Substitutions in a minibinder against a Roseicyclus SCP domain-containing protein

The target is an SCP domain-containing protein from Roseicyclus.

Target sequence: MTPRILALVLMSILAACAPRAGTERISAGGTVDLASAGTQLSFQRAGGGIIRPLLHSPELQAAAEVQAADLGDANRRGQIGASGTALADRLQRAGYSACASVENVANGTSDIRSTIGQWMTNPQQRANILNPEVTQFGFAGSGETWVLVLARPC

Starting binder sequence: SRKRRRLIEIYKRKFDEAKDRLNALSARLGRNDQDEKNRLFGKLMEKMYAAYEEYAARPDDNDEEDEAEFEAAVEELIEEMEAEYAA

In silico complex, binder last:
Amino acid sequence: MTPRILALVLMSILAACAPRAGTERISAGGTVDLASAGTQLSFQRAGGGIIRPLLHSPELQAAAEVQAADLGDANRRGQIGASGTALADRLQRAGYSACASVENVANGTSDIRSTIGQWMTNPQQRANILNPEVTQFGFAGSGETWVLVLARPC
Amino acid sequence: SRKRRRLIEIYKRKFDEAKDRLNALSARLGRNDQDEKNRLFGKLMEKMYAAYEEYAARPDDNDEEDEAEFEAAVEELIEEMEAEYAA
């Protein structure tokens, strides 16, 4: 007893590509969550008159994932308000030459919809999402920490 | 330009209509697959934007025809999304 228990443990391990200590954290959002994020962000922008959809960028995703992992780890250690690393440095490391770039961070939200909703209530975070100069995004989570990177390549 | 503004207004109206139609179709089919709806809606938005760019780039000497053709083109794109979802 039982191959089912072993399969559930394996599925839990795959599903628990969630933030755990000691491992490089990749966003649990996957392709499906990123399509949802892109659609919801583009929907908010279209309501503000910016109809060009945001496209997902693997380079921006990498920059967001590094920050989400760092801030998520700091948050789990009780270091509320940690700054992580500079966006420009993460973009350079990811090989992204940005002519415009902005970043939003959220803590304590549990899903993409609530996270975007929270940003839309904050004037600066809303302005980042509605920035007409950005065309691409990366969106990562680690625990209850979420990072959105928005940019336009040069 | 006046044509670009009118095309954007058409885009926004059809965008809202597409959302409602996809949700209604999902409900009629008894489906609970928000991820697939999001994927298809994202594809629709990319195609609608490409159509907007095409019609917005045309000379401004027959705006009413361009606006009607754009709306018809977007309607076809919405129908394609609905067909793909229902398949």

All structures and outcomes here are computed rather than measured, and real binding may differ.

What happens with Y52→K in the binder's second helix? Predicted binding is greatly reduced. The tyrosine rests against target I51, whereas the lysine candidate cannot be placed reliably on the target. A charged, flexible chain is probably a poor partner for the nonpolar isoleucine. The starting design remains the parent, the best design so far, from which each candidate is made.

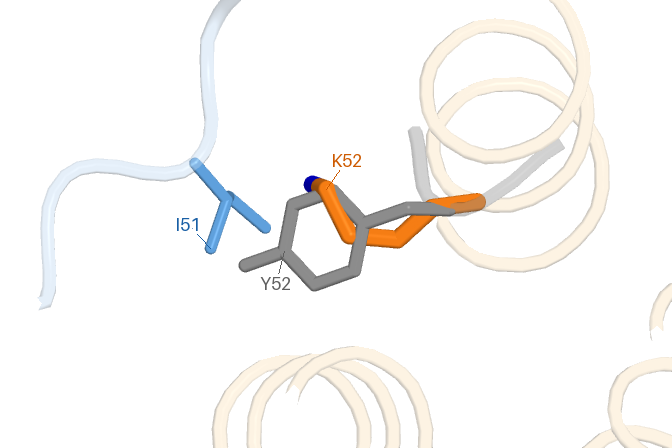
Binder Y52→K beside target I51, with the old side chain gray, the new one orange and the target residue blue. Dashes in these pictures mark polar contacts in a single prediction; the description keeps to bonds found in a majority of the models.

How does Y52→L compare with the parent? It ranks worse, though by less than lysine. Leucine keeps a nonpolar group for target I51, yet the binding arrangement becomes uncertain, suggesting that the ring's size or shape matters too. Y52 stays.

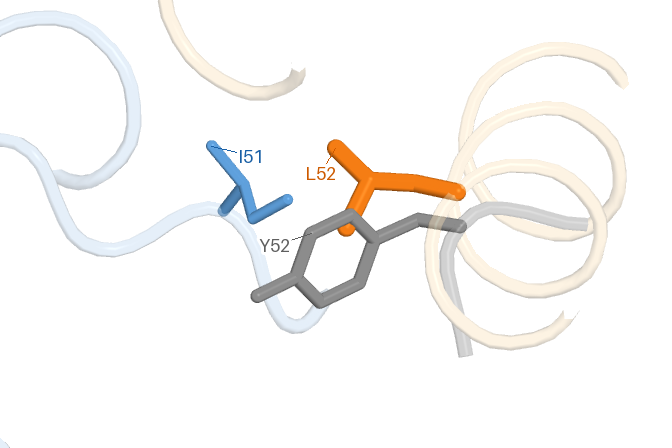
Binder Y52→L beside target I51.

What does Y49→E do, one turn earlier in that helix? Computed binding goes down sharply. Binder Y49 lies against I51, R52 and P53 in a target loop, and with glutamate no dependable complex emerges. Any attraction to the arginine apparently cannot replace the broad aromatic surface.

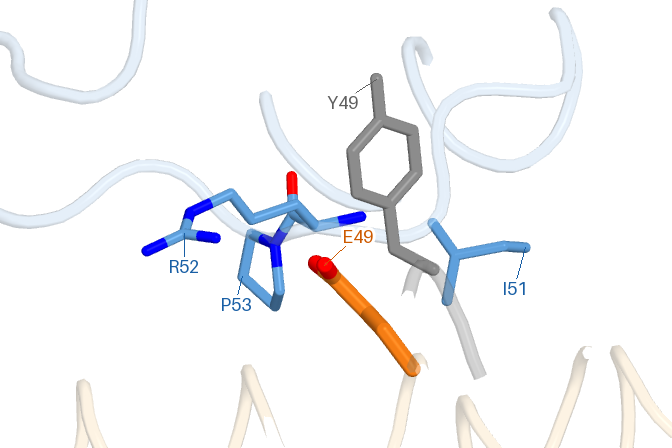
Binder Y49→E with target I51, R52 and P53.

What about a larger ring, Y49→W? This candidate is a much poorer predicted binder. The tyrosine's fit against target I51, R52 and P53 gives way to an uncertain placement. Being aromatic seems insufficient, perhaps because tryptophan has an unsuitable shape for this loop.

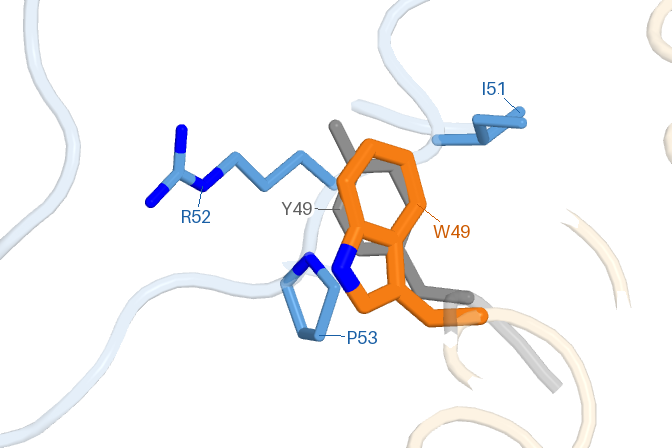
Binder Y49→W with target I51, R52 and P53.

How does the flexible, nonpolar option Y49→M fare? It ranks far worse. Tyrosine's contacts with the target loop have no trustworthy counterpart in the methionine model. Taken together, these substitutions suggest that the site favors tyrosine's particular shape and possibly its hydroxyl, and the parent keeps Y49.

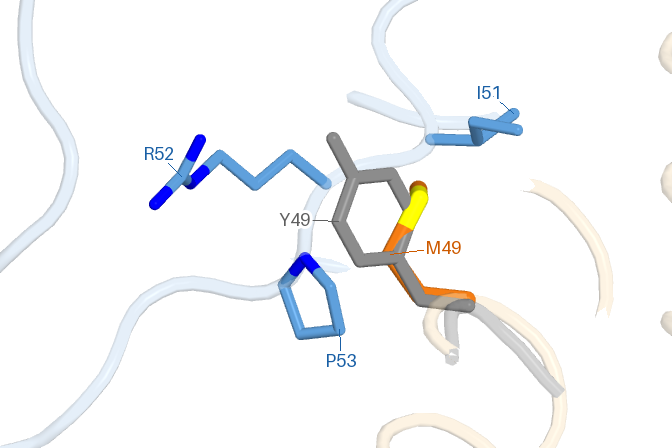
Binder Y49→M laid onto the parent's pose, with target I51, R52 and P53.

In the first helix, what is the effect of Y11→L? Predicted binding is strongly reduced. Binder Y11 also leans on target I51, and with leucine the binder's position is unresolved. The shorter side chain may leave the isoleucine less well covered.

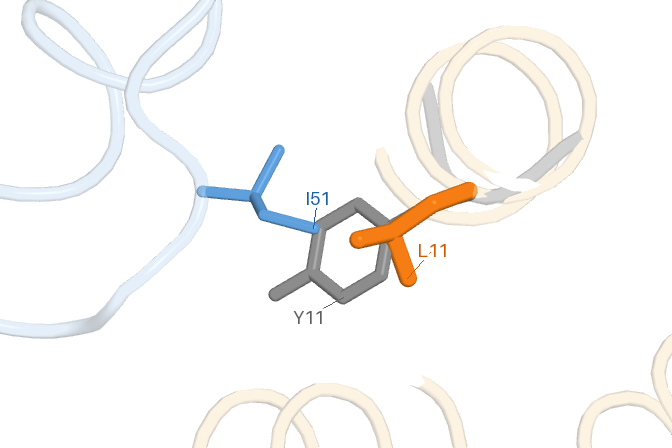
Binder Y11→L laid onto the parent's pose, beside target I51.

What comes of pairing I8→Y with E46→R? The candidate ranks far worse. In the parent, I8 on the first helix meets target I51, while E46 on the second only grazes target P53. Neither replacement can be located with confidence. Tyrosine might crowd the loop, but the charge reversal could also contribute.

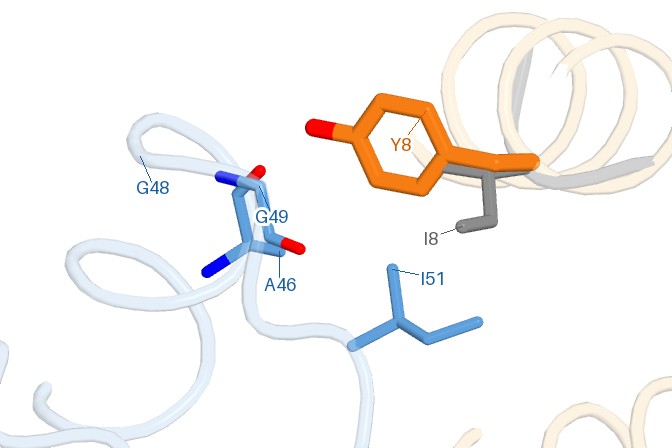
Binder I8→Y laid onto the parent's pose, with target A46, G48, G49 and I51.

What if N38→G removes a side chain from the second helix? Predicted binding is essentially unchanged. The asparagine only brushes target S36 and T39, and glycine keeps a faint contact with T39 as the binder shifts. Asparagine probably contributes little here, and the parent stays as it is.

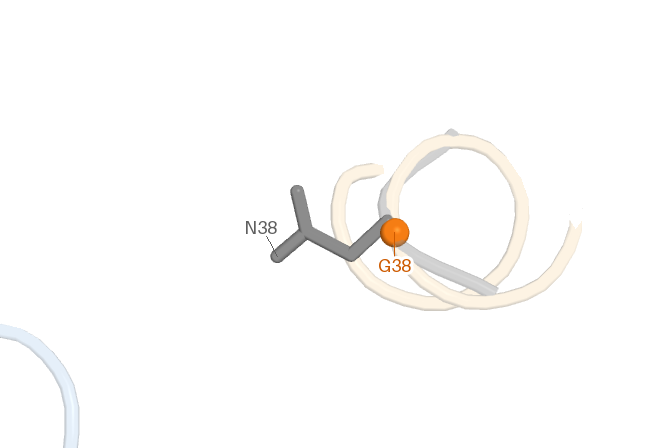
Binder N38→G with the old binder laid onto the new pose and no target residue close enough to draw.

How do Y11→I and D16→I act together in the first helix? Computed binding goes down steeply. Binder Y11 contacts target I51, D16 has no steady partner, and the candidate has no reliable placement. Loss of the ring would fit the result for Y11→L, although this pair does not isolate it.

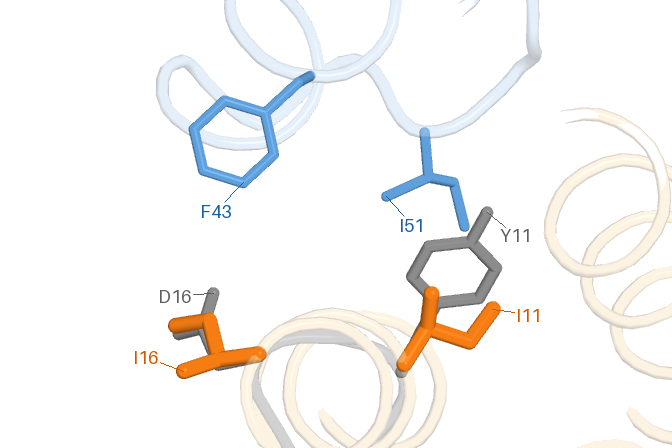
Binder Y11→I and D16→I laid onto the parent's pose, with target F43 and I51.

What does M45→T do in the middle of the second helix? It makes a far poorer predicted binder. Methionine sits against target S42, while the threonine model is too uncertain to show contacts. Threonine is shorter and less favorable in helices, and either property could matter.

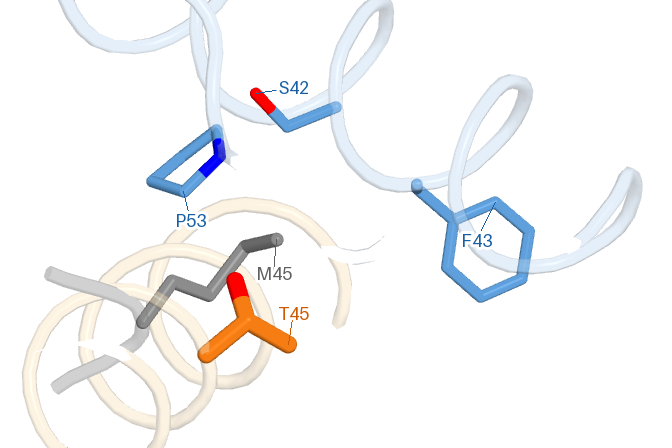
Binder M45→T with target S42, F43 and P53.

Where does K19→Y, in the first helix, rank? It ranks about level with the parent. Lysine lies along target F43, and tyrosine does the same with a shift in the binder's position. Either a hydrocarbon stem or a ring seems adequate for that contact. K19 is retained.

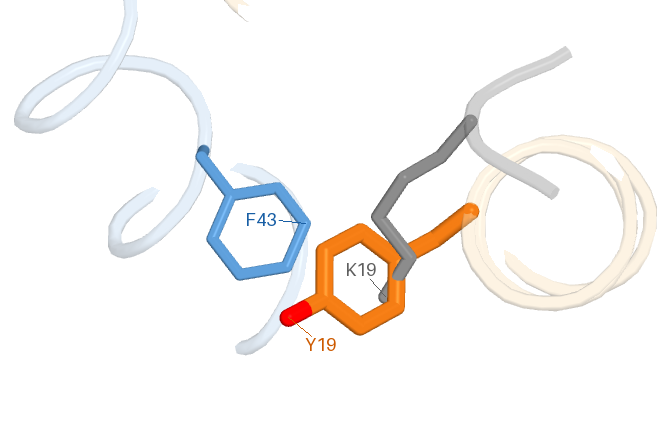
Binder K19→Y beside target F43.

What follows from combining F15→L with Y49→Q? Predicted binding is greatly reduced. Binder F15, on the first helix, touches target F43, and Y49 covers target I51, R52 and P53, but the candidate's contacts are unresolved. Earlier losses at binder position 49 make glutamine a plausible cause, while leucine's own effect cannot be read from this pair.

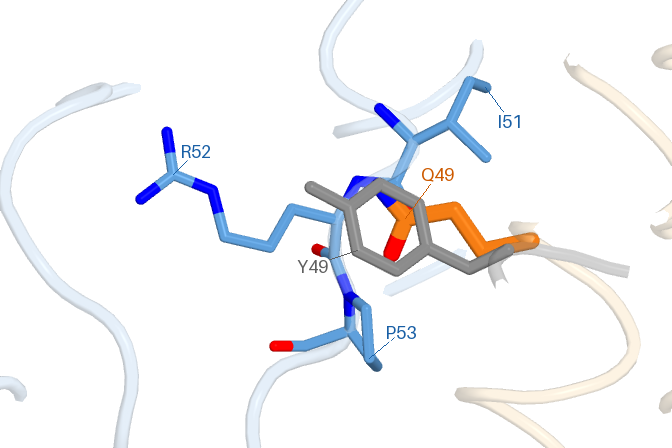
Binder Y49→Q with target I51, R52 and P53.

And Y11→M together with Y49→R? This candidate ranks far worse. Both tyrosines meet target I51 in the parent, and without them no convincing complex is predicted. Lost ring packing is a likely reason, and the new arginine might also repel target R52.

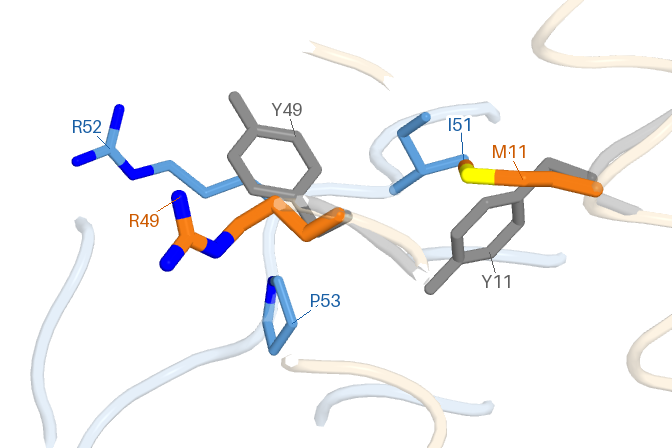
Binder Y49→R and Y11→M laid onto the parent's pose, with target I51, R52 and P53.

How do the neighboring substitutions M45→Y and E46→V fare? Computed binding goes down. Methionine's contact with target S42 and glutamate's slight touch on target P53 give way to an uncertain arrangement. A rigid ring may fit less easily than methionine, or valine may weaken the helix. Neither is kept.

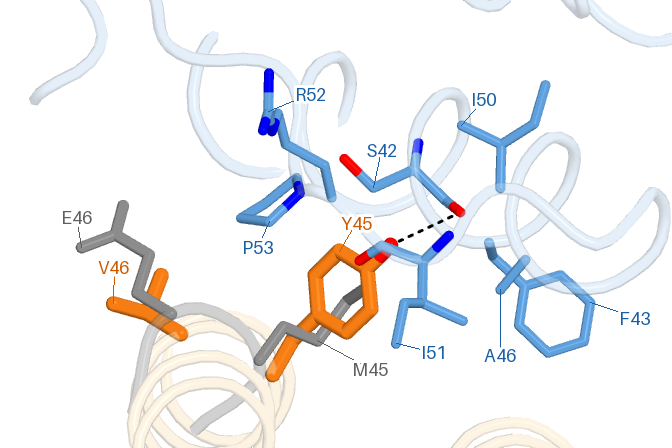
Binder M45→Y and E46→V with target S42, F43, A46, I50, I51, R52 and P53.

What happens when D16→Q accompanies N38→D? Predicted binding is improved. Binder N38 only skims target S36 and T39, but in a shifted pose D38 nestles against S36 and hydrogen-bonds to it, makes a backbone hydrogen bond with T39, and forms a salt bridge with target R113. Binder position 16 has no steady contact before or after. A carboxylate suited to this polar, positively charged patch is therefore the likelier explanation, although neither substitution is tested alone. Both pass into the new parent.

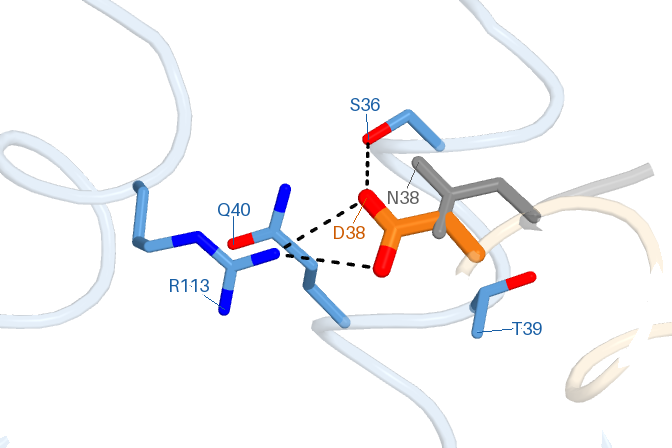
Binder N38→D with target S36, T39, Q40 and R113.

What does D35→S do near the start of the second helix? The candidate ranks better and becomes the parent. Binder D35 holds a negative charge close to target D33, whereas serine hydrogen-bonds to that aspartate. The gain probably comes from exchanging repulsion for a favorable polar contact.

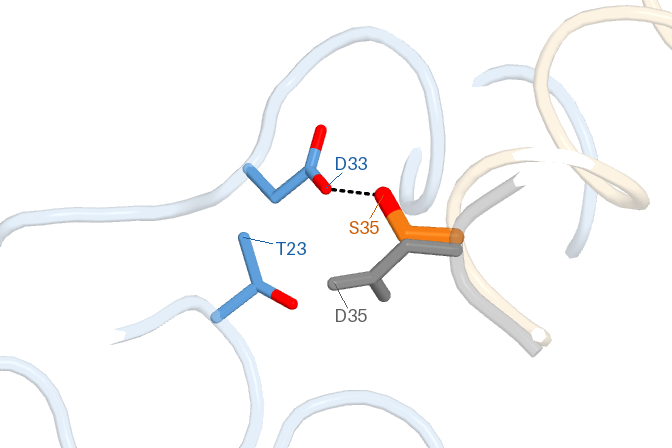
Binder D35→S with target T23 and D33.

How does this parent respond to Y11→M with G42→S? Computed binding goes down sharply. Binder Y11 presses against target I51, and G42 on the second helix lightly touches target T39, while the candidate cannot be positioned reliably. Losing the ring fits earlier results, though serine could also crowd a close approach. Neither substitution is carried forward.

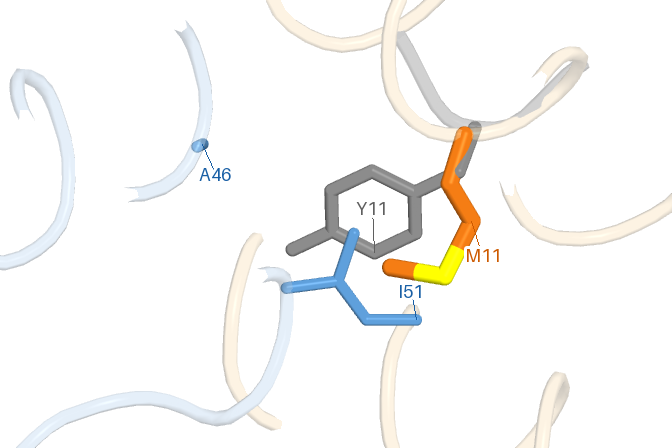
Binder Y11→M with target A46 and I51.

What does F15→L do on its own? It gives a far better predicted binder and is kept. In the parent, F15 contacts target F43 and A46, while leucine keeps only F43. Elsewhere, however, binder F41 and M45 gain contact with target F43, and binder E46 settles against target P53. The smaller side chain may let the second helix seat more closely. This also points to Y49→Q as the trouble in the earlier pair, although the parent has since changed.

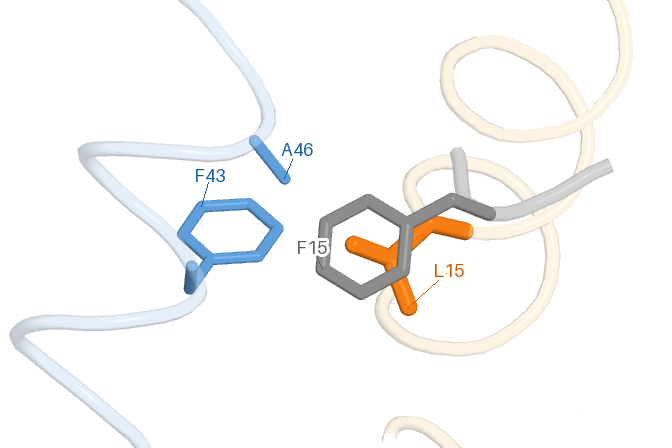
Binder F15→L with target F43 and A46.

Which design ranks best overall? It is this last candidate, which carries F15→L, D16→Q, D35→S and N38→D. It ranks far better than the start, and its interface is predicted with confidence.

Final binder sequence: SRKRRRLIEIYKRKLQEAKDRLNALSARLGRNDQSEKDRLFGKLMEKMYAAYEEYAARPDDNDEEDEAEFEAAVEELIEEMEAEYAA

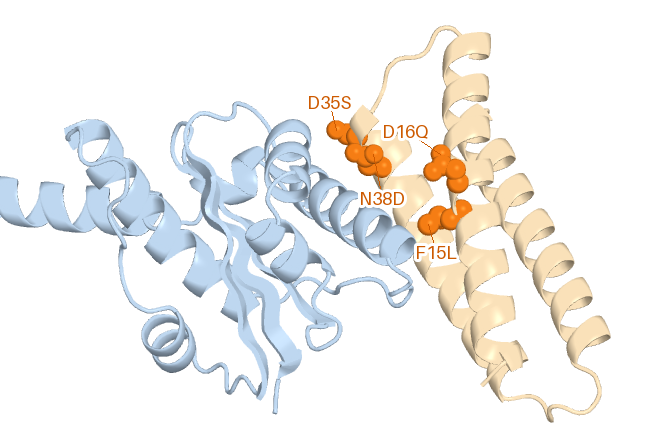
The whole final complex, with the target pale blue, the binder pale orange and the side chains that differ from the start as orange spheres.

What does this target want from a binder? The predictions favor a nonpolar cluster around target I51, supplied by binder I8, Y11, Y49 and Y52. Tyrosine is preferred over everything tried at positions 11, 49 and 52. In the final model, binder Y49 also lies against target R52 and P53 and hydrogen-bonds to R52.

Around target F43, they favor close packing by binder L15, F41 and M45, with leucine preferred to phenylalanine at 15 and either lysine or tyrosine accepted at 19. At the polar end, they favor a small, neutral hydrogen-bond donor at binder position 35, facing target D33, and probably aspartate at 38, facing target S36, T39 and R113.

The predictions argue against replacing the interface tyrosines, even with other nonpolar residues, shortening binder M45 to threonine, or placing a negative charge beside target D33. They also caution against dismissing a substitution because it appears in a poorly ranked pair.